The target is phasin from Mesorhizobium.

Target sequence: MSKTTEKTAEFIDNAYPAFDASKAIEQVSAFTEKGVEQSKEVLAKFKADSEMTQKALETSFASAKAASSNLSLKTIAVLRANTEAAFSHFEALIAVKSPSEFVELQTAFVRKQVESAVEQARELQAVTTKAVEDVSKPIKSVFEKAVKELKVA

Starting binder: SPTMMALREIRGFVRDLRGSAEWFHAAFGPNLPEVAREGYTQYRDTARRLKAIVRALRDEYGGVSPAYAAEIEAILDEADELEDLAEELLAAL

The predicted pose of the binder on its target:
Amino acid sequence: MSKTTEKTAEFIDNAYPAFDASKAIEQVSAFTEKGVEQSKEVLAKFKADSEMTQKALETSFASAKAASSNLSLKTIAVLRANTEAAFSHFEALIAVKSPSEFVELQTAFVRKQVESAVEQARELQAVTTKAVEDVSKPIKSVFEKAVKELKVA
Amino acid sequence: SPTMMALREIRGFVRDLRGSAEWFHAAFGPNLPEVAREGYTQYRDTARRLKAIVRALRDEYGGVSPAYAAEIEAILDEADELEDLAEELLAAL
Repeated sequence: MSKTTEKTAEFIDNAYPAFDASKAIEQVSAFTEKGVEQSKEVLAKFKADSEMTQKALETSFASAKAASSNLSLKTIAVLRANTEAAFSHFEALIAVKSPSEFVELQTAFVRKQVESAVEQARELQAVTTKAVEDVSKPIKSVFEKAVKELKVA
Repeated sequence: SPTMMALREIRGFVRDLRGSAEWFHAAFGPNLPEVAREGYTQYRDTARRLKAIVRALRDEYGGVSPAYAAEIEAILDEADELEDLAEELLAAL
């Protein structure tokens, strides 16, 4: 993945196997974008059919837009935090005079970054889960009512 | 050497930032231009900051070895490319 030093790139890849911030963010963005397009199409189809269905789809569309905006801002915040940590580390590396000092700094940095990555992954996973729930809930409600009406009929 | 290992780490960071910027644009740029500006500005400013750090390294280590000088210039070129990408994305908004 990274073209950073072989050791650092290897640690980052190993430290982050369960979390891929880029992938998680891409999945929510693609889900949100697809949700927006599907909502427009379904609204056109059901415009004359049901006020409840139309309102549910409009709510899902608004939720998808809000979720995408919130996720974008969280992504920027994560980028900012990781960038600041990297710069602090690079400034320390400028002063390195020996291989043993380098190893000490790298070890401390990697440990700190693993801890940060775990927290960032947990936060982004929570945001992603909530986004999927908020977008899905109104549509799921309509489907559940439709299934109930079909079974009665 | 410690210095070369640090330079390679910085170079990898530049490449990761570039990939992150391309991904950020693909994910959010088309649909959320009002927040994309903040992200593109962050990438631009990060590239500028990185060049400042690497120029300080060039001043200290650039004359020590041709290998250090070559790696430093590669990092500066790649950071320039990242800054150019971010500015292009900002201008397109």

All structures and binding outcomes here are predictions from a modelled interface, not measurements.

What does Y43V, in the binder's second helix, do to the starting design?

Result: The variant is predicted to bind far worse, so the starting design remains the current lead. Tyr43 rests against target Leu79, whereas with valine the binder cannot be placed reliably. A short, branched side chain probably cannot fill the space the ring occupies.

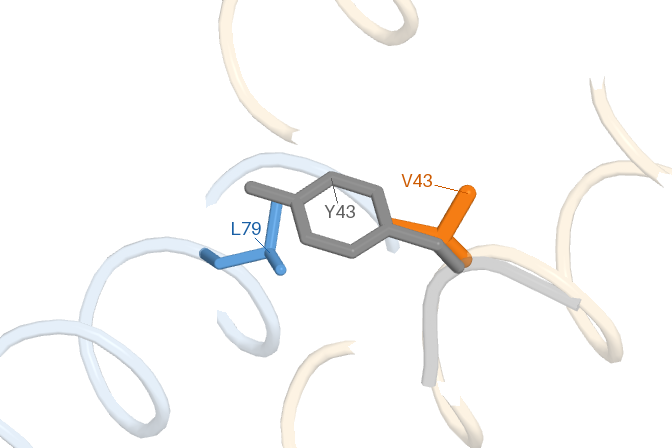
Y43V laid onto the earlier pose beside target Leu79, with the old side chain gray, the new one orange and target residues blue. These views use one predicted model apiece and draw its polar contacts as dashes; the text counts only contacts that most of the models share.

How does P2M, at the start of the first helix, fare?

Result: The modelled interaction gets stronger, and P2M is carried forward. Pro2 touches target Ser98 and Pro99; methionine keeps both and also reaches Val96 and Phe102 as the pose shifts. Its long, flexible side chain seems to suit this largely nonpolar patch.

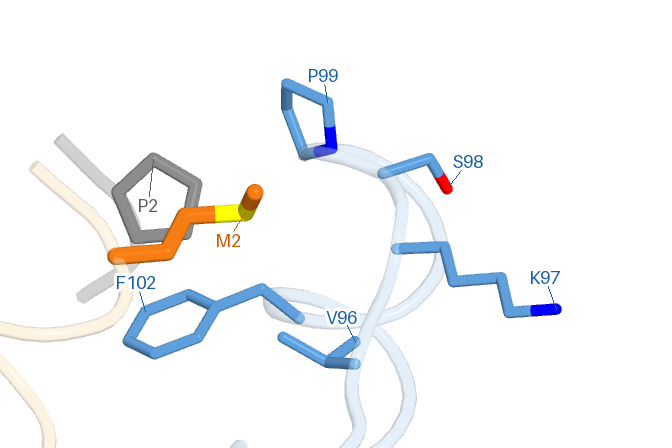
P2M with target Val96, Lys97, Ser98, Pro99 and Phe102.

What happens with R49P in the second helix?

Result: This is a predicted loss, and Arg49 stays. Arginine forms a salt bridge with target Glu84 and lies against Phe87, while proline keeps only the Phe87 contact. Losing the charge pair may be costly in this orientation, and proline also tends to disrupt helices.

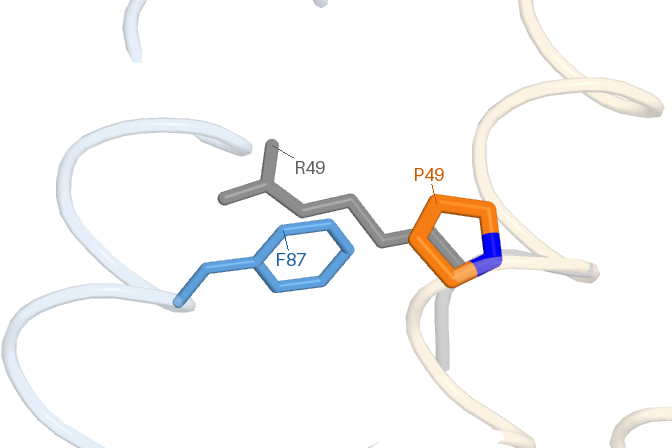
R49P near target Phe87, with the old binder laid onto the new pose.

What if the second helix takes three smaller side chains, Q42N/T46S/L50G?

Result: Predicted binding is about the same, and the current lead is retained. Gln42 lies against target Leu79 and hydrogen-bonds to Arg80, but asparagine only grazes Arg80. Ser46 and Gly50 give up most of their predecessors' contact with target Phe87, and binder Glu9 loses target His89 and Phe90. New contacts from binder Arg49 and Ile53 to target Glu91 may compensate.

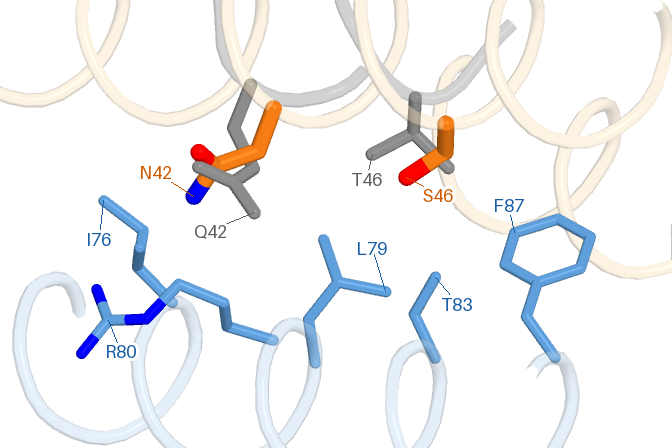
Q42N/T46S with target Ile76, Leu79, Arg80, Thr83 and Phe87.

How does the same helix respond to two acidic substitutions, Q42D/R49D?

Result: The pair is computed to be roughly neutral and is not kept. The binder adopts a different pose, with Asp42 meeting target Val103 instead of Leu79 and Arg80, and Asp49 forming a salt bridge with target Arg111 in place of the one to Glu84. This step therefore says little about aspartate in the original orientation.

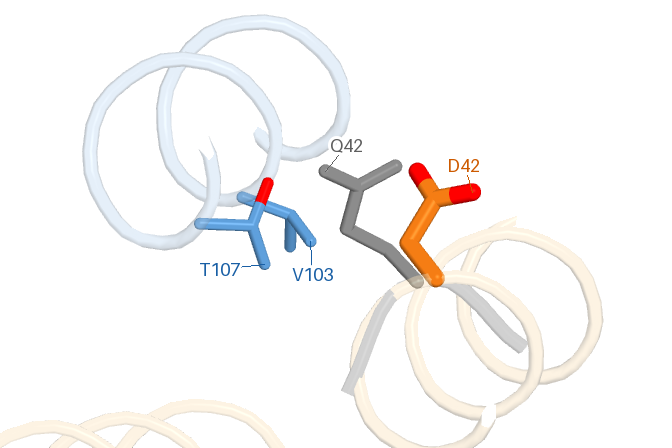
Q42D near target Val103 and Thr107, with the old binder laid onto the new pose.

What follows from F13E/L17P in the first helix?

Result: This variant is expected to be a much weaker binder and is dropped. Phe13 sits against target Thr83, Ala86 and Phe90, and Leu17 brushes Leu79 and Thr83; afterwards no dependable pose emerges. A charge on a mostly nonpolar surface or a proline within the helix could each be responsible.

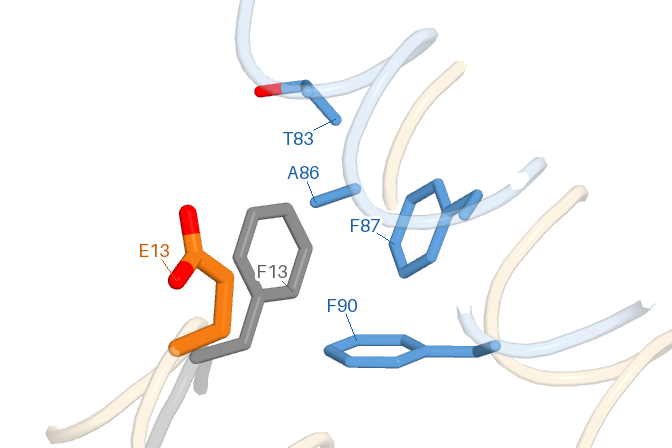
F13E with target Thr83, Ala86, Phe87 and Phe90.

How does M2T/I10F/Y43A, spanning the first two helices, compare?

Result: The predicted loss is large, and none of the three is kept. In the current lead, Met2 covers the patch from target Val96 to Phe102, Ile10 meets target Phe90 and Tyr43 meets target Leu79. The variant's placement is uncertain. Removing the ring at 43 echoes Y43V, but the blame cannot be assigned to one substitution.

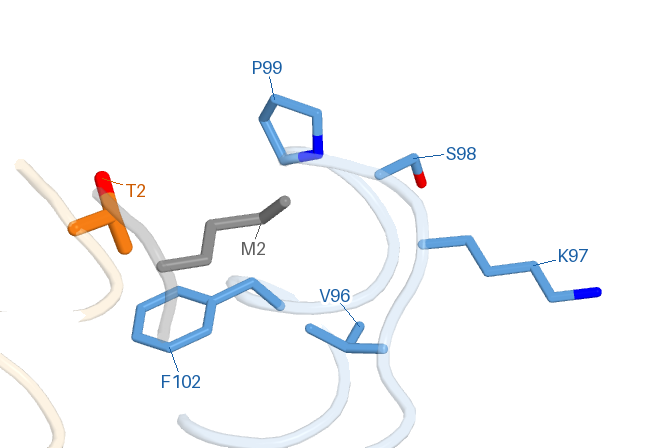
M2T laid onto the earlier pose, with target Val96, Ser98, Pro99 and Phe102.

What does L50G do on its own?

Result: The modelled interaction is essentially unchanged, and Leu50 stays. Leucine leans on target Phe87, which glycine hardly reaches, while binder Leu32 picks up target Ser69. The packing at position 50 appears dispensable, in keeping with the earlier triple substitution.

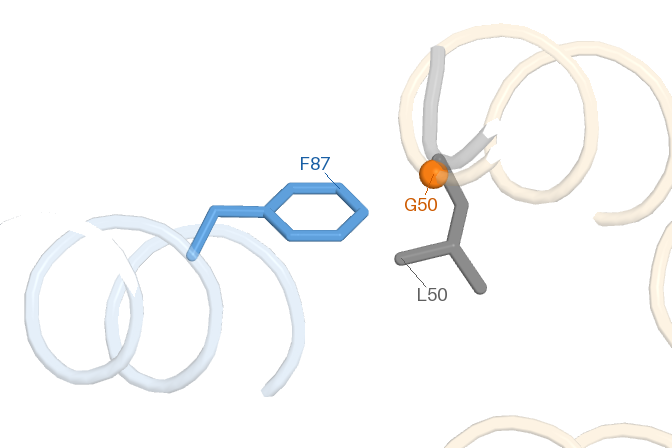
L50G beside target Phe87, with the old binder overlaid on the new pose.

Back at the start of the first helix, what is the effect of M2A?

Result: It is computed to be strongly unfavorable, so methionine remains. Alanine only skims target Val96, Ser98 and Phe102 and no longer meets Pro99. Binder Glu9 also loses its hydrogen bond to target His89 and its contact with Phe90. Together with P2M, this suggests that position 2 needs nonpolar reach.

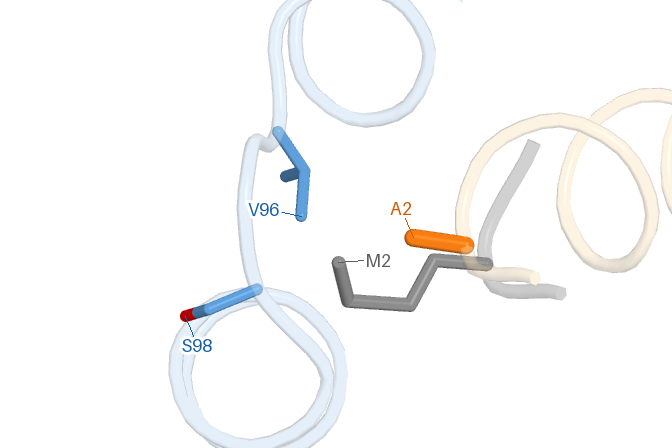
M2A near target Val96 and Ser98, with the old binder laid onto the new pose.

What comes of E9T/G39L/Y43L, across the first and second helices?

Result: The design is predicted to bind far worse and is set aside. Beforehand, Glu9 hydrogen-bonds to target His89 and Gln106, Gly39 just reaches target Ile76, and Tyr43 contacts target Leu79. The variant has no reliable pose. Lost hydrogen bonds, crowding at 39 and the missing ring at 43 are all plausible causes.

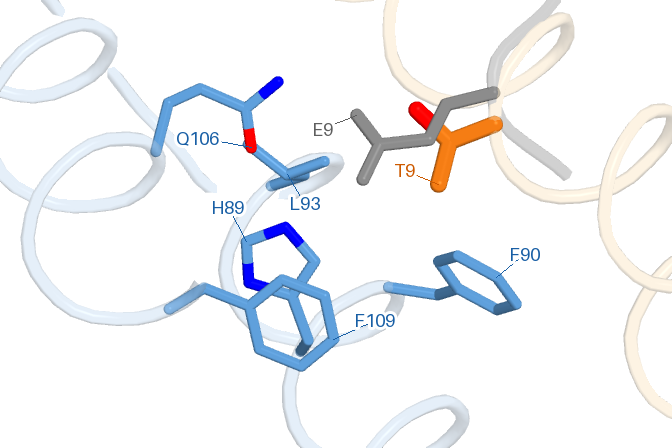
E9T laid onto the earlier pose, with target His89, Phe90, Leu93, Gln106 and Phe109.

What about R49M, which puts a long, uncharged side chain in the second helix?

Result: A weaker binder is expected, and arginine is again retained. The pose changes, leaving methionine against target Arg111 instead of Glu84 and Phe87. Arg49 may help hold the original orientation. Both unfavorable replacements here lack a salt bridge, whereas aspartate in the neutral Q42D/R49D variant finds a new one.

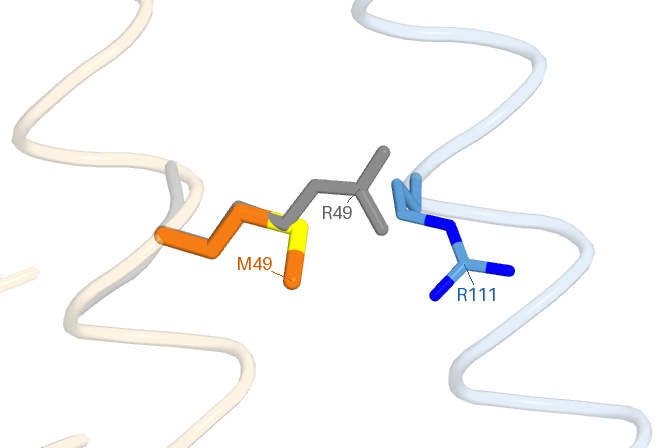
R49M beside target Arg111, with the old binder overlaid on the new pose.

How does the binder fare with D16Y/Q42F, an aromatic ring in each of the first two helices?

Result: This step is a predicted gain, and both substitutions join the current lead. Asp16 has no consistent partner, while the new tyrosine lies against the target's own Tyr16. Phe42 gives up the hydrogen bond to target Arg80 but keeps contact with Leu79 and Arg80 and adds Thr83. Both rings probably bury more surface, though their contributions cannot be separated.

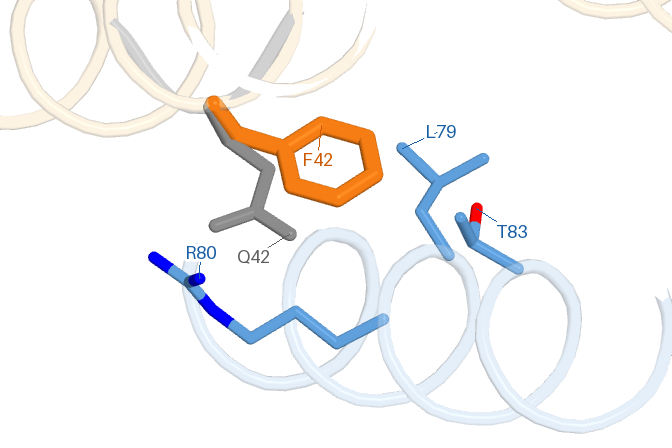
Q42F with target Leu79, Arg80 and Thr83, the old binder laid onto the new pose.

What happens when R8H/F13Y/E38W is made in those helices?

Result: The modelled interaction gets much weaker, and the set is discarded. In the current lead, Arg8 grazes target Thr4, Thr5 and Thr8, Phe13 nestles among target Tyr16, Thr83, Ala86 and Phe90, and Glu38 meets target Ile76. The variant cannot be positioned with confidence. A buried hydroxyl at 13 or extra bulk at 38 might interfere, but the cause is unresolved.

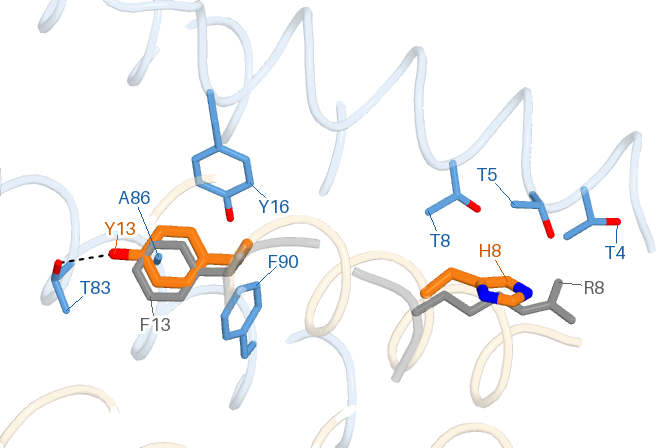
R8H/F13Y with target Thr4, Thr5, Thr8, Tyr16, Thr83, Ala86 and Phe90.

What is the effect of W23E, further along the first helix?

Result: Predicted binding holds about level, and the current lead is unchanged. Trp23 rests on target Thr75, while glutamate makes no lasting contact; elsewhere, binder Arg8 settles against target Thr4. Despite its size, the tryptophan seems to contribute little.

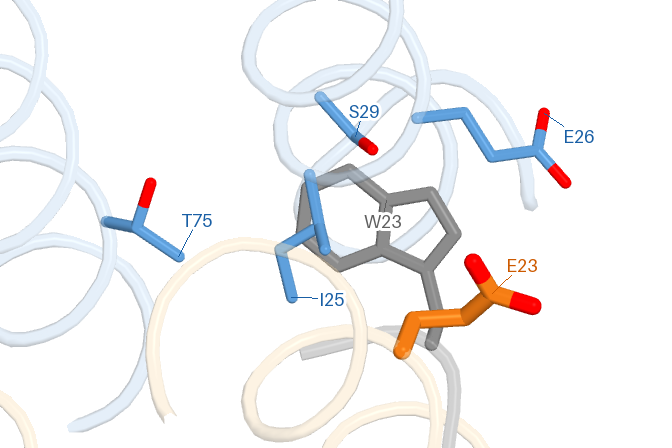
W23E with target Ile25, Glu26, Ser29 and Thr75.

How does L50V, in the second helix, compare?

Result: It is computed to make little difference and is not adopted. Valine touches target Phe87 as leucine does, and binder Phe13 now reaches that ring too. With leucine, valine and glycine all comparable, position 50 looks tolerant of smaller residues.

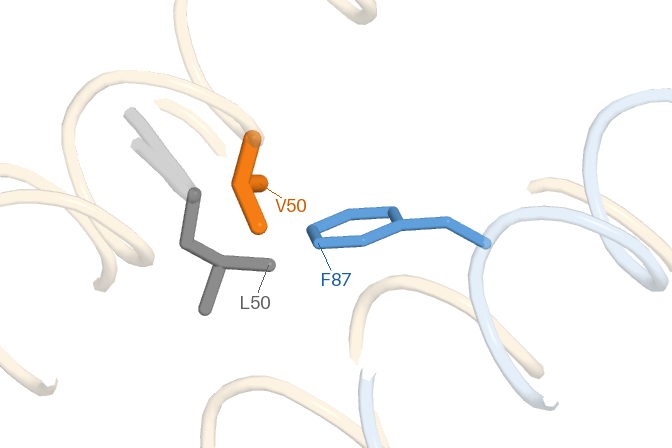
L50V beside target Phe87.

What does G19V/N31H do in the later part of the first helix?

Result: Neither a gain nor a loss is predicted, so the pair is left out. Position 19 has no consistent target contact as glycine or valine. Asn31 has none either, and histidine only brushes target Lys65. Both sites probably lie too far toward the edge of the interface to matter much.

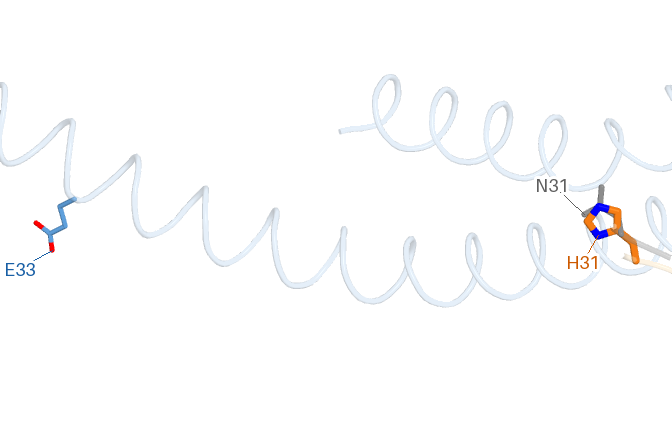
N31H with target Glu33.

And A6Y, early in the first helix?

Result: The variant is predicted to bind worse, and Ala6 stays. Alanine sits against target Leu93; tyrosine adds contacts with Phe90 and Ile94 and a hydrogen bond to the Phe90 backbone. However, binder Met2 loses target Phe102, and binder Leu57 loses target Ile94. The ring may make its own contacts by displacing more useful ones.

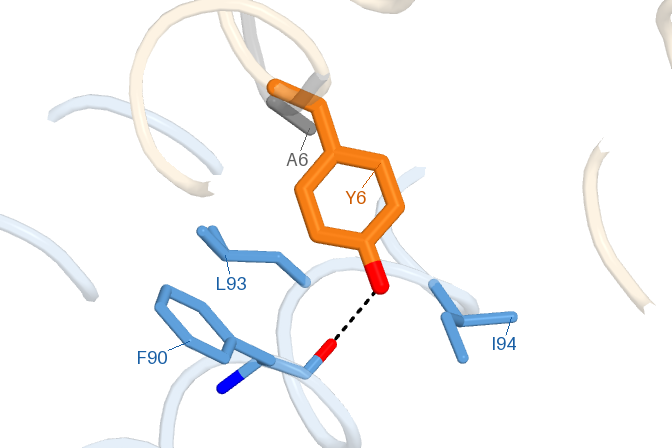
A6Y with target Phe90, Leu93 and Ile94.

What does W23E/V35D/Y43W bring across the first two helices?

Result: The combination is computed to be favorable and becomes the current lead. Asp35 keeps valine's contacts with target Ser69, Ser72 and Leu73 and adds hydrogen bonds to both serines. Trp43 lies on target Leu79 as tyrosine did, while Glu23 leaves target Thr75 and just grazes Ala18. Elsewhere, binder Tyr16 gains a hydrogen bond to target Asn82, and binder Ser20 and Phe24 reach target Leu79 and Ser72, respectively. Since W23E alone is neutral, the gain probably involves V35D, Y43W or both.

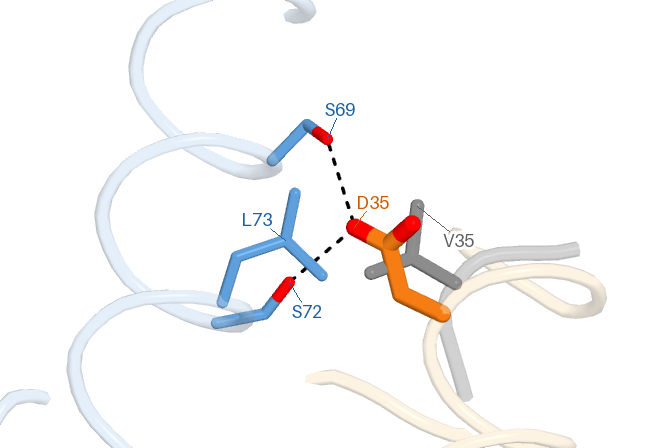
V35D with target Ser69, Ser72 and Leu73.

The best design overall carries P2M/D16Y/W23E/V35D/Q42F/Y43W. It is predicted to bind far better than the start, and its interface is modelled with confidence.

Final binder: SMTMMALREIRGFVRYLRGSAEEFHAAFGPNLPEDAREGYTFWRDTARRLKAIVRALRDEYGGVSPAYAAEIEAILDEADELEDLAEELLAAL

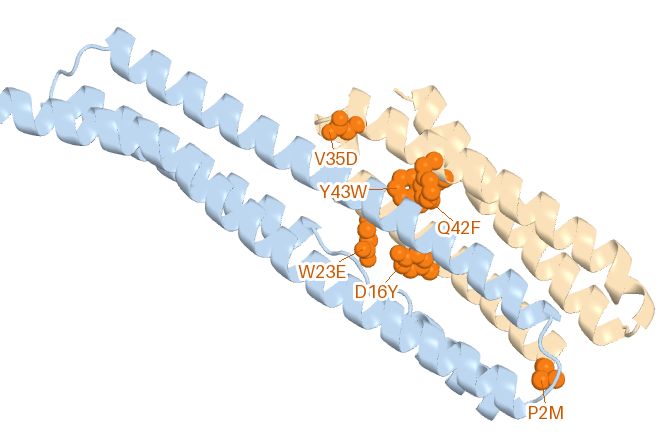
The whole final complex, with the target pale blue, the binder pale orange and side chains that differ from the start as orange spheres.

The predictions favor a binder that lays two helices along the target's nonpolar stripe of Ile76, Leu79, Phe87, Phe90 and Leu93. The clearest preferences are a long nonpolar side chain at binder position 2, reaching target Val96 and Phe102, and a large aromatic at 43, over target Leu79. Position 6 does better with alanine than with tyrosine, and position 49 favors arginine, paired with target Glu84.

Evidence from combined substitutions is less direct. It supports phenylalanine at binder position 13 against target Ala86 and Phe90, aromatic rings at 16 and 42 around target Leu79, glutamate at 9 toward target Gln106, and aspartate at 35 accepting hydrogen bonds from target Ser69 and Ser72. Binder positions 19, 23, 31 and 50 tolerate the replacements tried.

The predictions argue against shortening the side chain at 2 or 43, crowding position 6, and replacing Arg49 with an uncharged residue. They also suggest avoiding proline within the helices and added polarity at 13. A new contact is best judged alongside whatever it displaces elsewhere in the interface.